Engineer: The target is a DUF4348 domain-containing protein from Hymenobacter, possibly just one domain of it, and the binder is an 89-residue minibinder.

Target sequence: MTGTIRLLLTAFLLLSSSIAYCQGVSEPFILQQLLDLPELQQYFHIDLPGRLPLKLLRNSDESQGLQLEKFGRPVLLLTPAQAKQQAVKDYVNIRKIPAHATADTLTYTLAYPIEGALCRARFVRKKAGWIMYDYSLVEQ

Starting binder: RRRRPRVRRHDVPPDEALAVLRRFLPRHPALAEAVFARLRAIAAARRPAPENSVEALFREGGRPRMLFARARRDERGRPRFELQLFDYR

This is the structural model for those sequences.
Amino acid sequence: MTGTIRLLLTAFLLLSSSIAYCQGVSEPFILQQLLDLPELQQYFHIDLPGRLPLKLLRNSDESQGLQLEKFGRPVLLLTPAQAKQQAVKDYVNIRKIPAHATADTLTYTLAYPIEGALCRARFVRKKAGWIMYDYSLVEQ
Amino acid sequence: RRRRPRVRRHDVPPDEALAVLRRFLPRHPALAEAVFARLRAIAAARRPAPENSVEALFREGGRPRMLFARARRDERGRPRFELQLFDYR
């Protein structure tokens, strides 16, 4: 009884670690797919001063090794403190919804508050990586 | 401040795409050819999102414009090119 339970817990922990590792490796592909949403592009008013480079709000522990490009320029990663200190209002905020995560599915939100755009998107694990299979965009 | 660019959108098969790109980019024919060639390469390689898109920023009459294009496949596996031209005012 006890040995079987410990083996199942050990296997679960190893599986969970593998899932977390795979998600970390694939996250730039998820973020780029969100930034590339067709209906979102109109909100990135690239004609306005200061809107480029695009700014993404990220905690410092989530920014290591993250490299994204949009509109021919690197996306600038800012912590909430940096955004406040620099008075940056045109940031994108992307969050994973942990309660919706399974081994094969993920849900993310994207907010672009300065333009009132809010997206919710769902991703499925495929051989080529995490692929968006539906989304919604609302203007608030 | 809310400002919406004028957006022209087409979702076409590859054999119609170059004509659309030339209409989008009448003063930039080399760019139209380059975008088309890139989309064909993406489709041939079956590159998945987000490696399936092309962005081109350019200026026309002092105004910024952005071309955003994606190569996808429809439900029957046929290639489709989504082409969007954003004209910021």

How does the binder sit?

Analyst: All structures and binding effects here are computed, not measured. The binder lays a sheet against the target. Its L57, M66 and Y88 meet the patch formed by target I46 and F71, while its F68, R70 and F86 cover target D36, P38, Q41 and Q42. Binder S53 hydrogen-bonds to target D36, and binder E55 pairs with target K70, though it also lies near the like-charged D36. Two binder loops flank the sheet: residues 3 to 5 reach target H45, E139 and Q42, and residues 48 to 50 reach target A128, F29, Q32 and Q33.

Engineer: With that as the baseline, what does the binder mutation R3F do?

Analyst: Computed binding goes down sharply. The loop arginine hydrogen-bonds to target H45 through the backbone, and with phenylalanine there is no reliable placement of the binder. Phenylalanine has the same backbone, so that bond doesn't explain the loss.

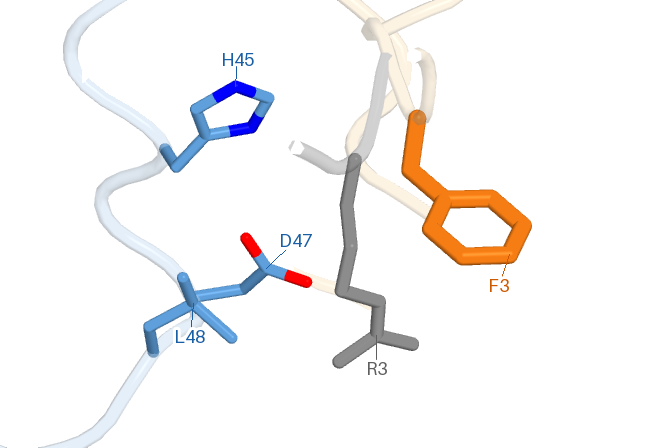
Binder R3F near target H45, D47 and L48, with the old side chain gray, the new one orange and target residues blue. Throughout, dashed lines are the polar contacts of just the one model drawn; the text counts only contacts that most of the models share.

Engineer: What about Y88L?

Analyst: It comes out far behind in the prediction. On the fourth strand, the tyrosine lies against target H45, I46 and D47, whereas the leucine variant has no trustworthy pose. Leucine stays hydrophobic but may lack the breadth to cover that stretch.

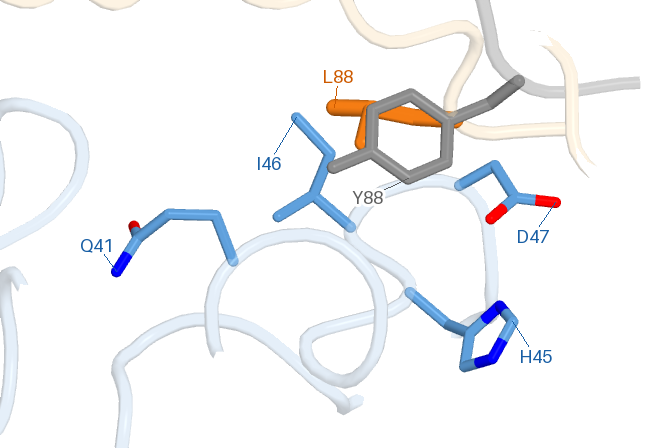
Y88L laid onto the earlier pose, with target Q41, H45, I46 and D47.

Engineer: How does P50E+Q84R fare?

Analyst: The pair is predicted to be very harmful, and the binder's position becomes uncertain. Its P50 rests on target F29, Q32 and Q33, while its Q84 only grazes target P38. Replacing a rigid, nonpolar loop residue with an acid could be costly, but either mutation may be responsible.

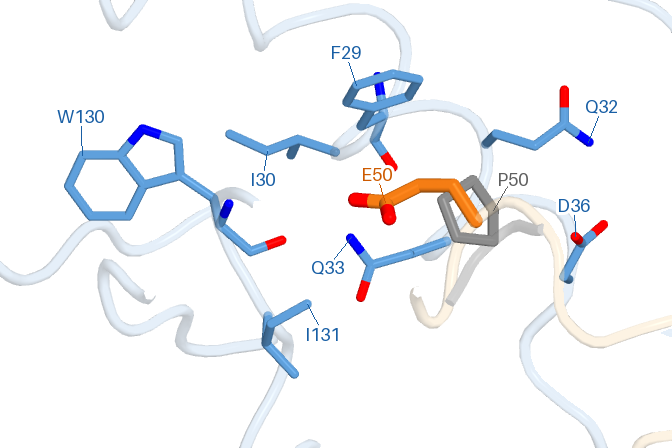
P50E laid onto the earlier pose, with target F29, Q32, Q33 and D36 among its neighbours.

Engineer: And R3M+M66E?

Analyst: Computed binding drops steeply, with no dependable pose. Besides altering the loop beside target H45, this replaces the third-strand methionine that touches target F71. A carboxylate is a poor partner for a phenyl ring, though this trial cannot separate the two effects.

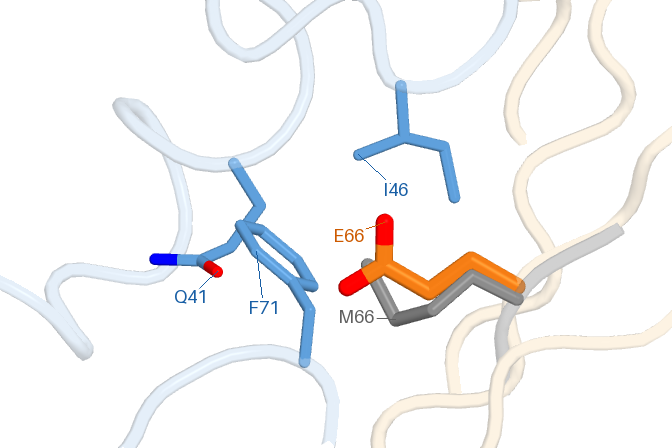
M66E laid onto the earlier pose, with target Q41, I46 and F71.

Engineer: What happens with P64K+R70E?

Analyst: That variant falls far behind in the prediction. On the third strand, binder P64 touches target D47 and binder R70 touches target P38. Lysine might seem to suit D47, but the complex is too uncertain to show any pairing. Losing the proline or adding an acid near target D36 could each hurt.

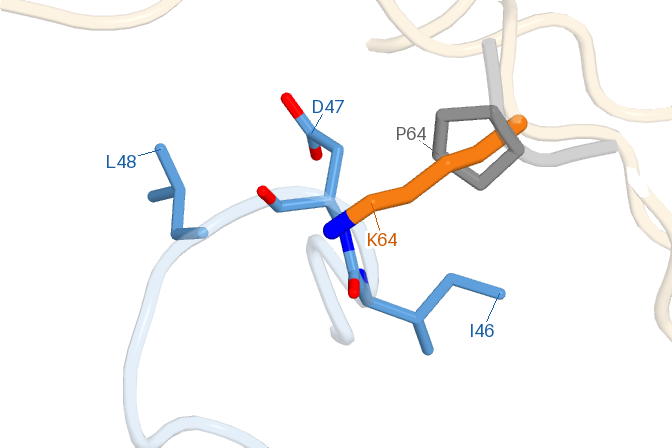
P64K laid onto the earlier pose, with target I46, D47 and L48.

Engineer: What does A49I do?

Analyst: It is predicted to be strongly harmful. The loop alanine sits against target Q33, and with isoleucine the binder finds no convincing position. Possibly a branched side chain is too bulky there.

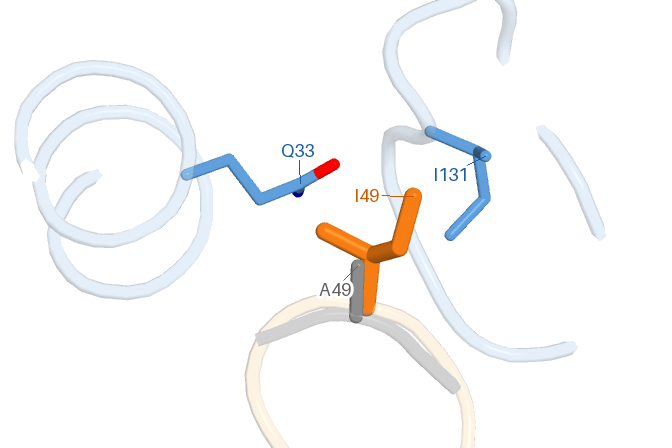
A49I laid onto the earlier pose, with target Q33 and I131.

Engineer: How about Y88N?

Analyst: Computed binding goes down a long way, and the pose is unreliable. Polar asparagine fares like nonpolar leucine, suggesting that the surface around target I46 and D47 favors tyrosine's large ring.

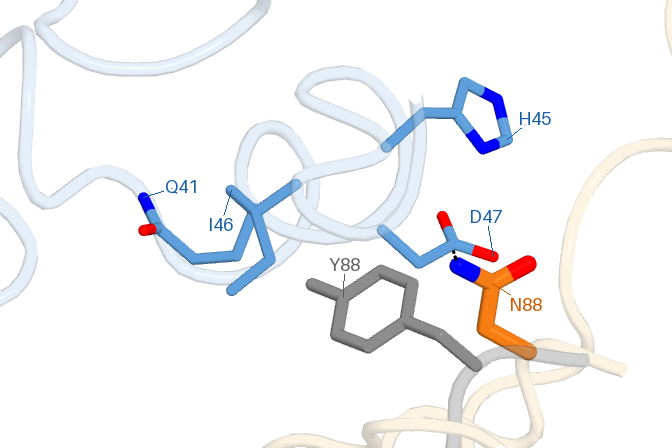
Y88N beside target Q41, H45, I46 and D47.

Engineer: What does M66Y give?

Analyst: Computed binding goes up substantially. Methionine touches only target F71, but tyrosine also reaches target I46 and hydrogen-bonds to target K70. The binder shifts, and its E55 no longer sits close to target D36. A ring with some polarity plausibly suits this hydrophobic patch and its polar rim. M66Y enters the baseline.

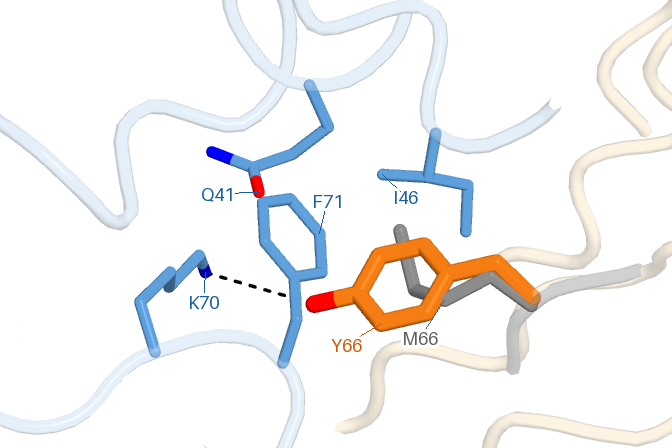
M66Y with target Q41, I46, K70 and F71, the old binder laid onto the new pose.

Engineer: What about R70Q+E82P on that baseline?

Analyst: It comes out ahead in the prediction. The arginine's contact with target P38 gives way to a glutamine that only brushes target D36 and P38. On the fourth strand, the glutamate skims P38 and the proline makes no lasting contact. The pose moves, but these thinner contacts don't explain the gain, and neither mutation can be credited alone. Both carry forward.

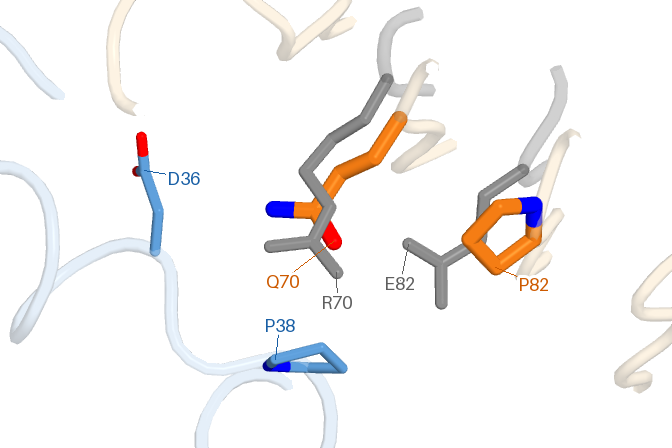
R70Q+E82P beside target D36 and P38.

Engineer: And A34K?

Analyst: It is predicted to be harmless, without helping. In the binder's second helix, alanine just grazes target L13, and lysine has no steady partner. Binder R4 gains a hydrogen bond to target Y43 while losing its packing there and its bonds to target H45 and E115. The baseline stays.

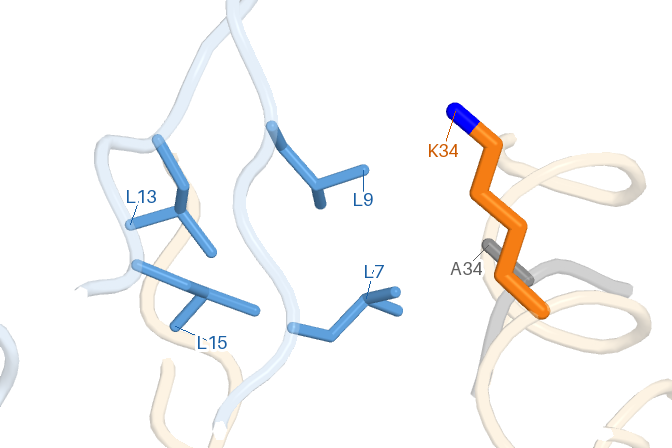
A34K with target L7, L9, L13 and L15.

Engineer: How does R38Y+P50K do?

Analyst: Computed binding falls heavily. Binder residue 38, in the second helix, trades a hydrogen bond to target S17 for contact with target L9. The proline's fit against target F29, Q32 and Q33 becomes a lysine's glancing touch on L14, G24 and F29. As the pose shifts, binder A49 leaves target Q33 and binder R4 loses its bonds to target H45 and E115. Both P50 replacements accompany large losses, which hints that proline matters, but neither comes alone.

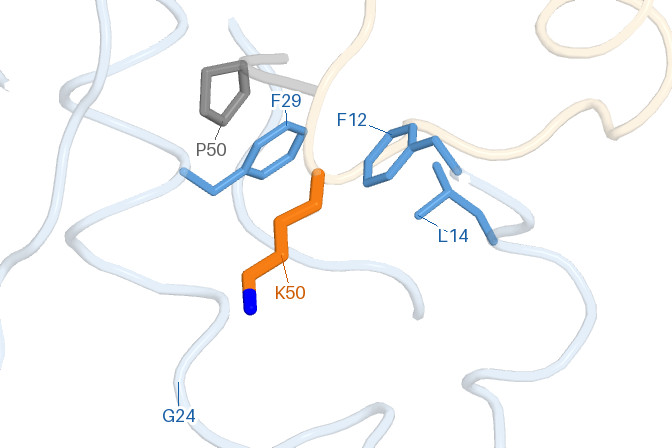
P50K with target F12, L14, G24 and F29, the old binder laid onto the new pose.

Engineer: What does H28V do?

Analyst: The prediction is essentially level. Neither residue in this binder loop keeps a contact with the target, so there is little to gain or lose. The histidine stays.

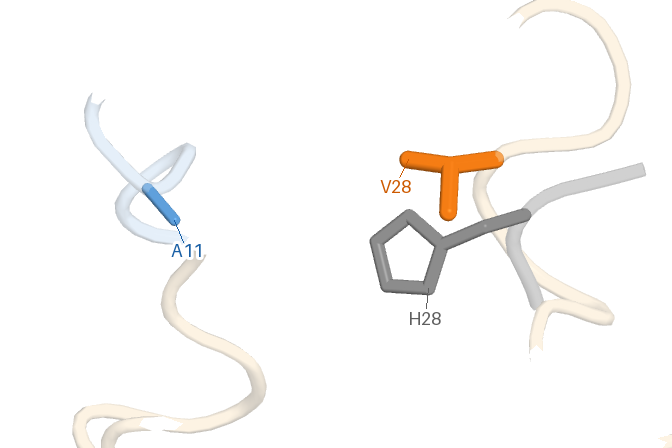
H28V with target A11.

Engineer: What about E51R?

Analyst: It is predicted to be helpful. The loop glutamate has no stable partner, whereas arginine lies along target Q32 and forms a salt bridge with target D36. That attraction probably outweighs its closeness to the positive target K70. The pose adjusts, bringing binder P48, S53 and L57 against target A128, D36 and F71 respectively, while binder R4 lets go of target Y43, H45 and E115. E51R joins the baseline.

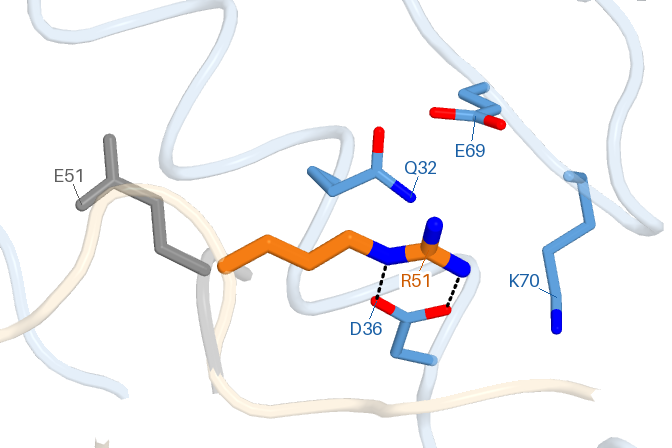
E51R with target Q32, D36, E69 and K70, the old binder laid onto the new pose.

Engineer: How does Y66H compare?

Analyst: Computed binding hardly changes. Histidine keeps target F71 but gives up target I46 and the hydrogen bonds that tyrosine now makes to target Q41 and K70. Elsewhere, binder E55 gains contact with F71 but nears target D36, binder R4 meets target Y43, and binder F68 and Q70 leave target P38. So tyrosine's hydrogen bonds appear dispensable, and the ring may matter more. The baseline keeps tyrosine.

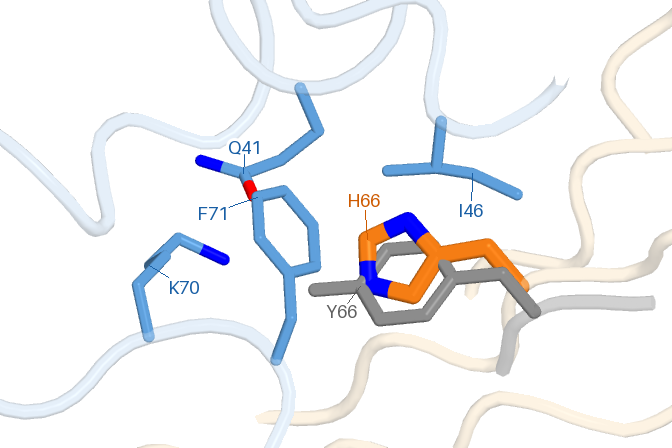
Y66H with target Q41, I46, K70 and F71.

Engineer: And R3I?

Analyst: It comes out about even in the prediction. The backbone bond to target H45 fades to a light touch and the pose shifts. Binder R4 meets target Y43, while binder R2 meets target L48 and approaches the target's own R51, a like charge. Arginine is evidently not essential on this baseline, though it stays. The contrast with R3F could reflect the side chain or the changed background.

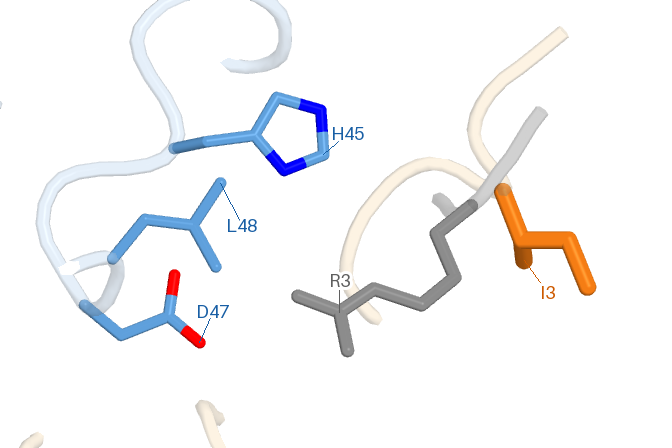
R3I with target H45, D47 and L48.

Engineer: What does R9H give?

Analyst: It is predicted to be neutral. On the first strand, arginine only skims target Q42, and histidine has no regular contact. That touch seems to contribute little, and the baseline is unchanged.

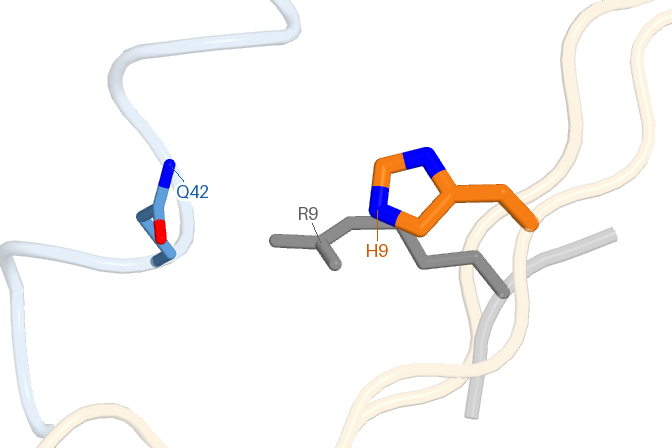
R9H with target Q42.

Engineer: How about R51K in the binder?

Analyst: Computed binding holds steady. Lysine keeps the contact with target Q32 and the salt bridge to D36, adds target E69, and avoids arginine's close approach to target K70. Binder P50 regains target F29, while binder E55 nears D36. The shared positive charge is probably what counts, and arginine stays.

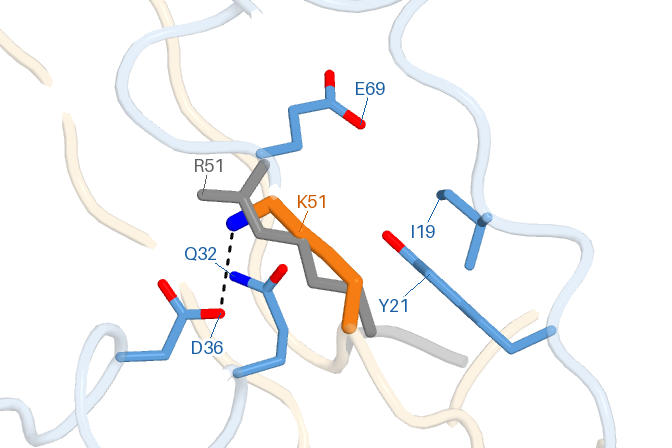
R51K with target Q32, D36 and E69 among its neighbours, the old binder laid onto the new pose.

Engineer: Which design is best overall?

Analyst: The one carrying E51R+M66Y+R70Q+E82P. It comes out far ahead of the start in the prediction, with a confidently modelled interface.

Final binder: RRRRPRVRRHDVPPDEALAVLRRFLPRHPALAEAVFARLRAIAAARRPAPRNSVEALFREGGRPRYLFAQARRDERGRPRFPLQLFDYR

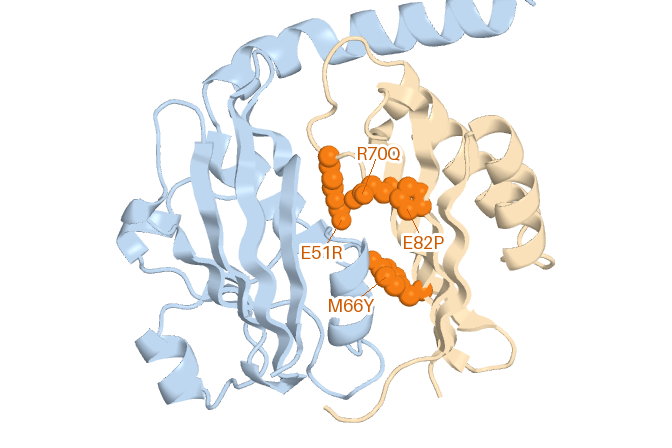
The final complex, with the target pale blue, the binder pale orange and the changed side chains as orange spheres.

Engineer: So what does this target want from a binder?

Analyst: The predictions favor rings around target I46 and F71: tyrosine or histidine at binder 66 and tyrosine at 88, with binder L57 alongside. They also favor arginine or lysine at binder 51, paired with target D36.

Binder F68 and F86 cover the stretch from target D36 to Q42, while binder S53 bonds to D36 and E55 to target K70, though none of these is varied. Binder Q70 and Q84 hydrogen-bond to the target backbone at D36 and P38, and Q70 is supported only together with P82. Binder positions 9, 28 and 34 tolerate the changes tried.

On the starting design, the predictions disfavor leucine or asparagine at binder 88, isoleucine at 49 and phenylalanine at 3. They also suggest avoiding an acid at binder 66 or 70 and keeping the prolines at 50 and 64, although that evidence comes only from paired mutations.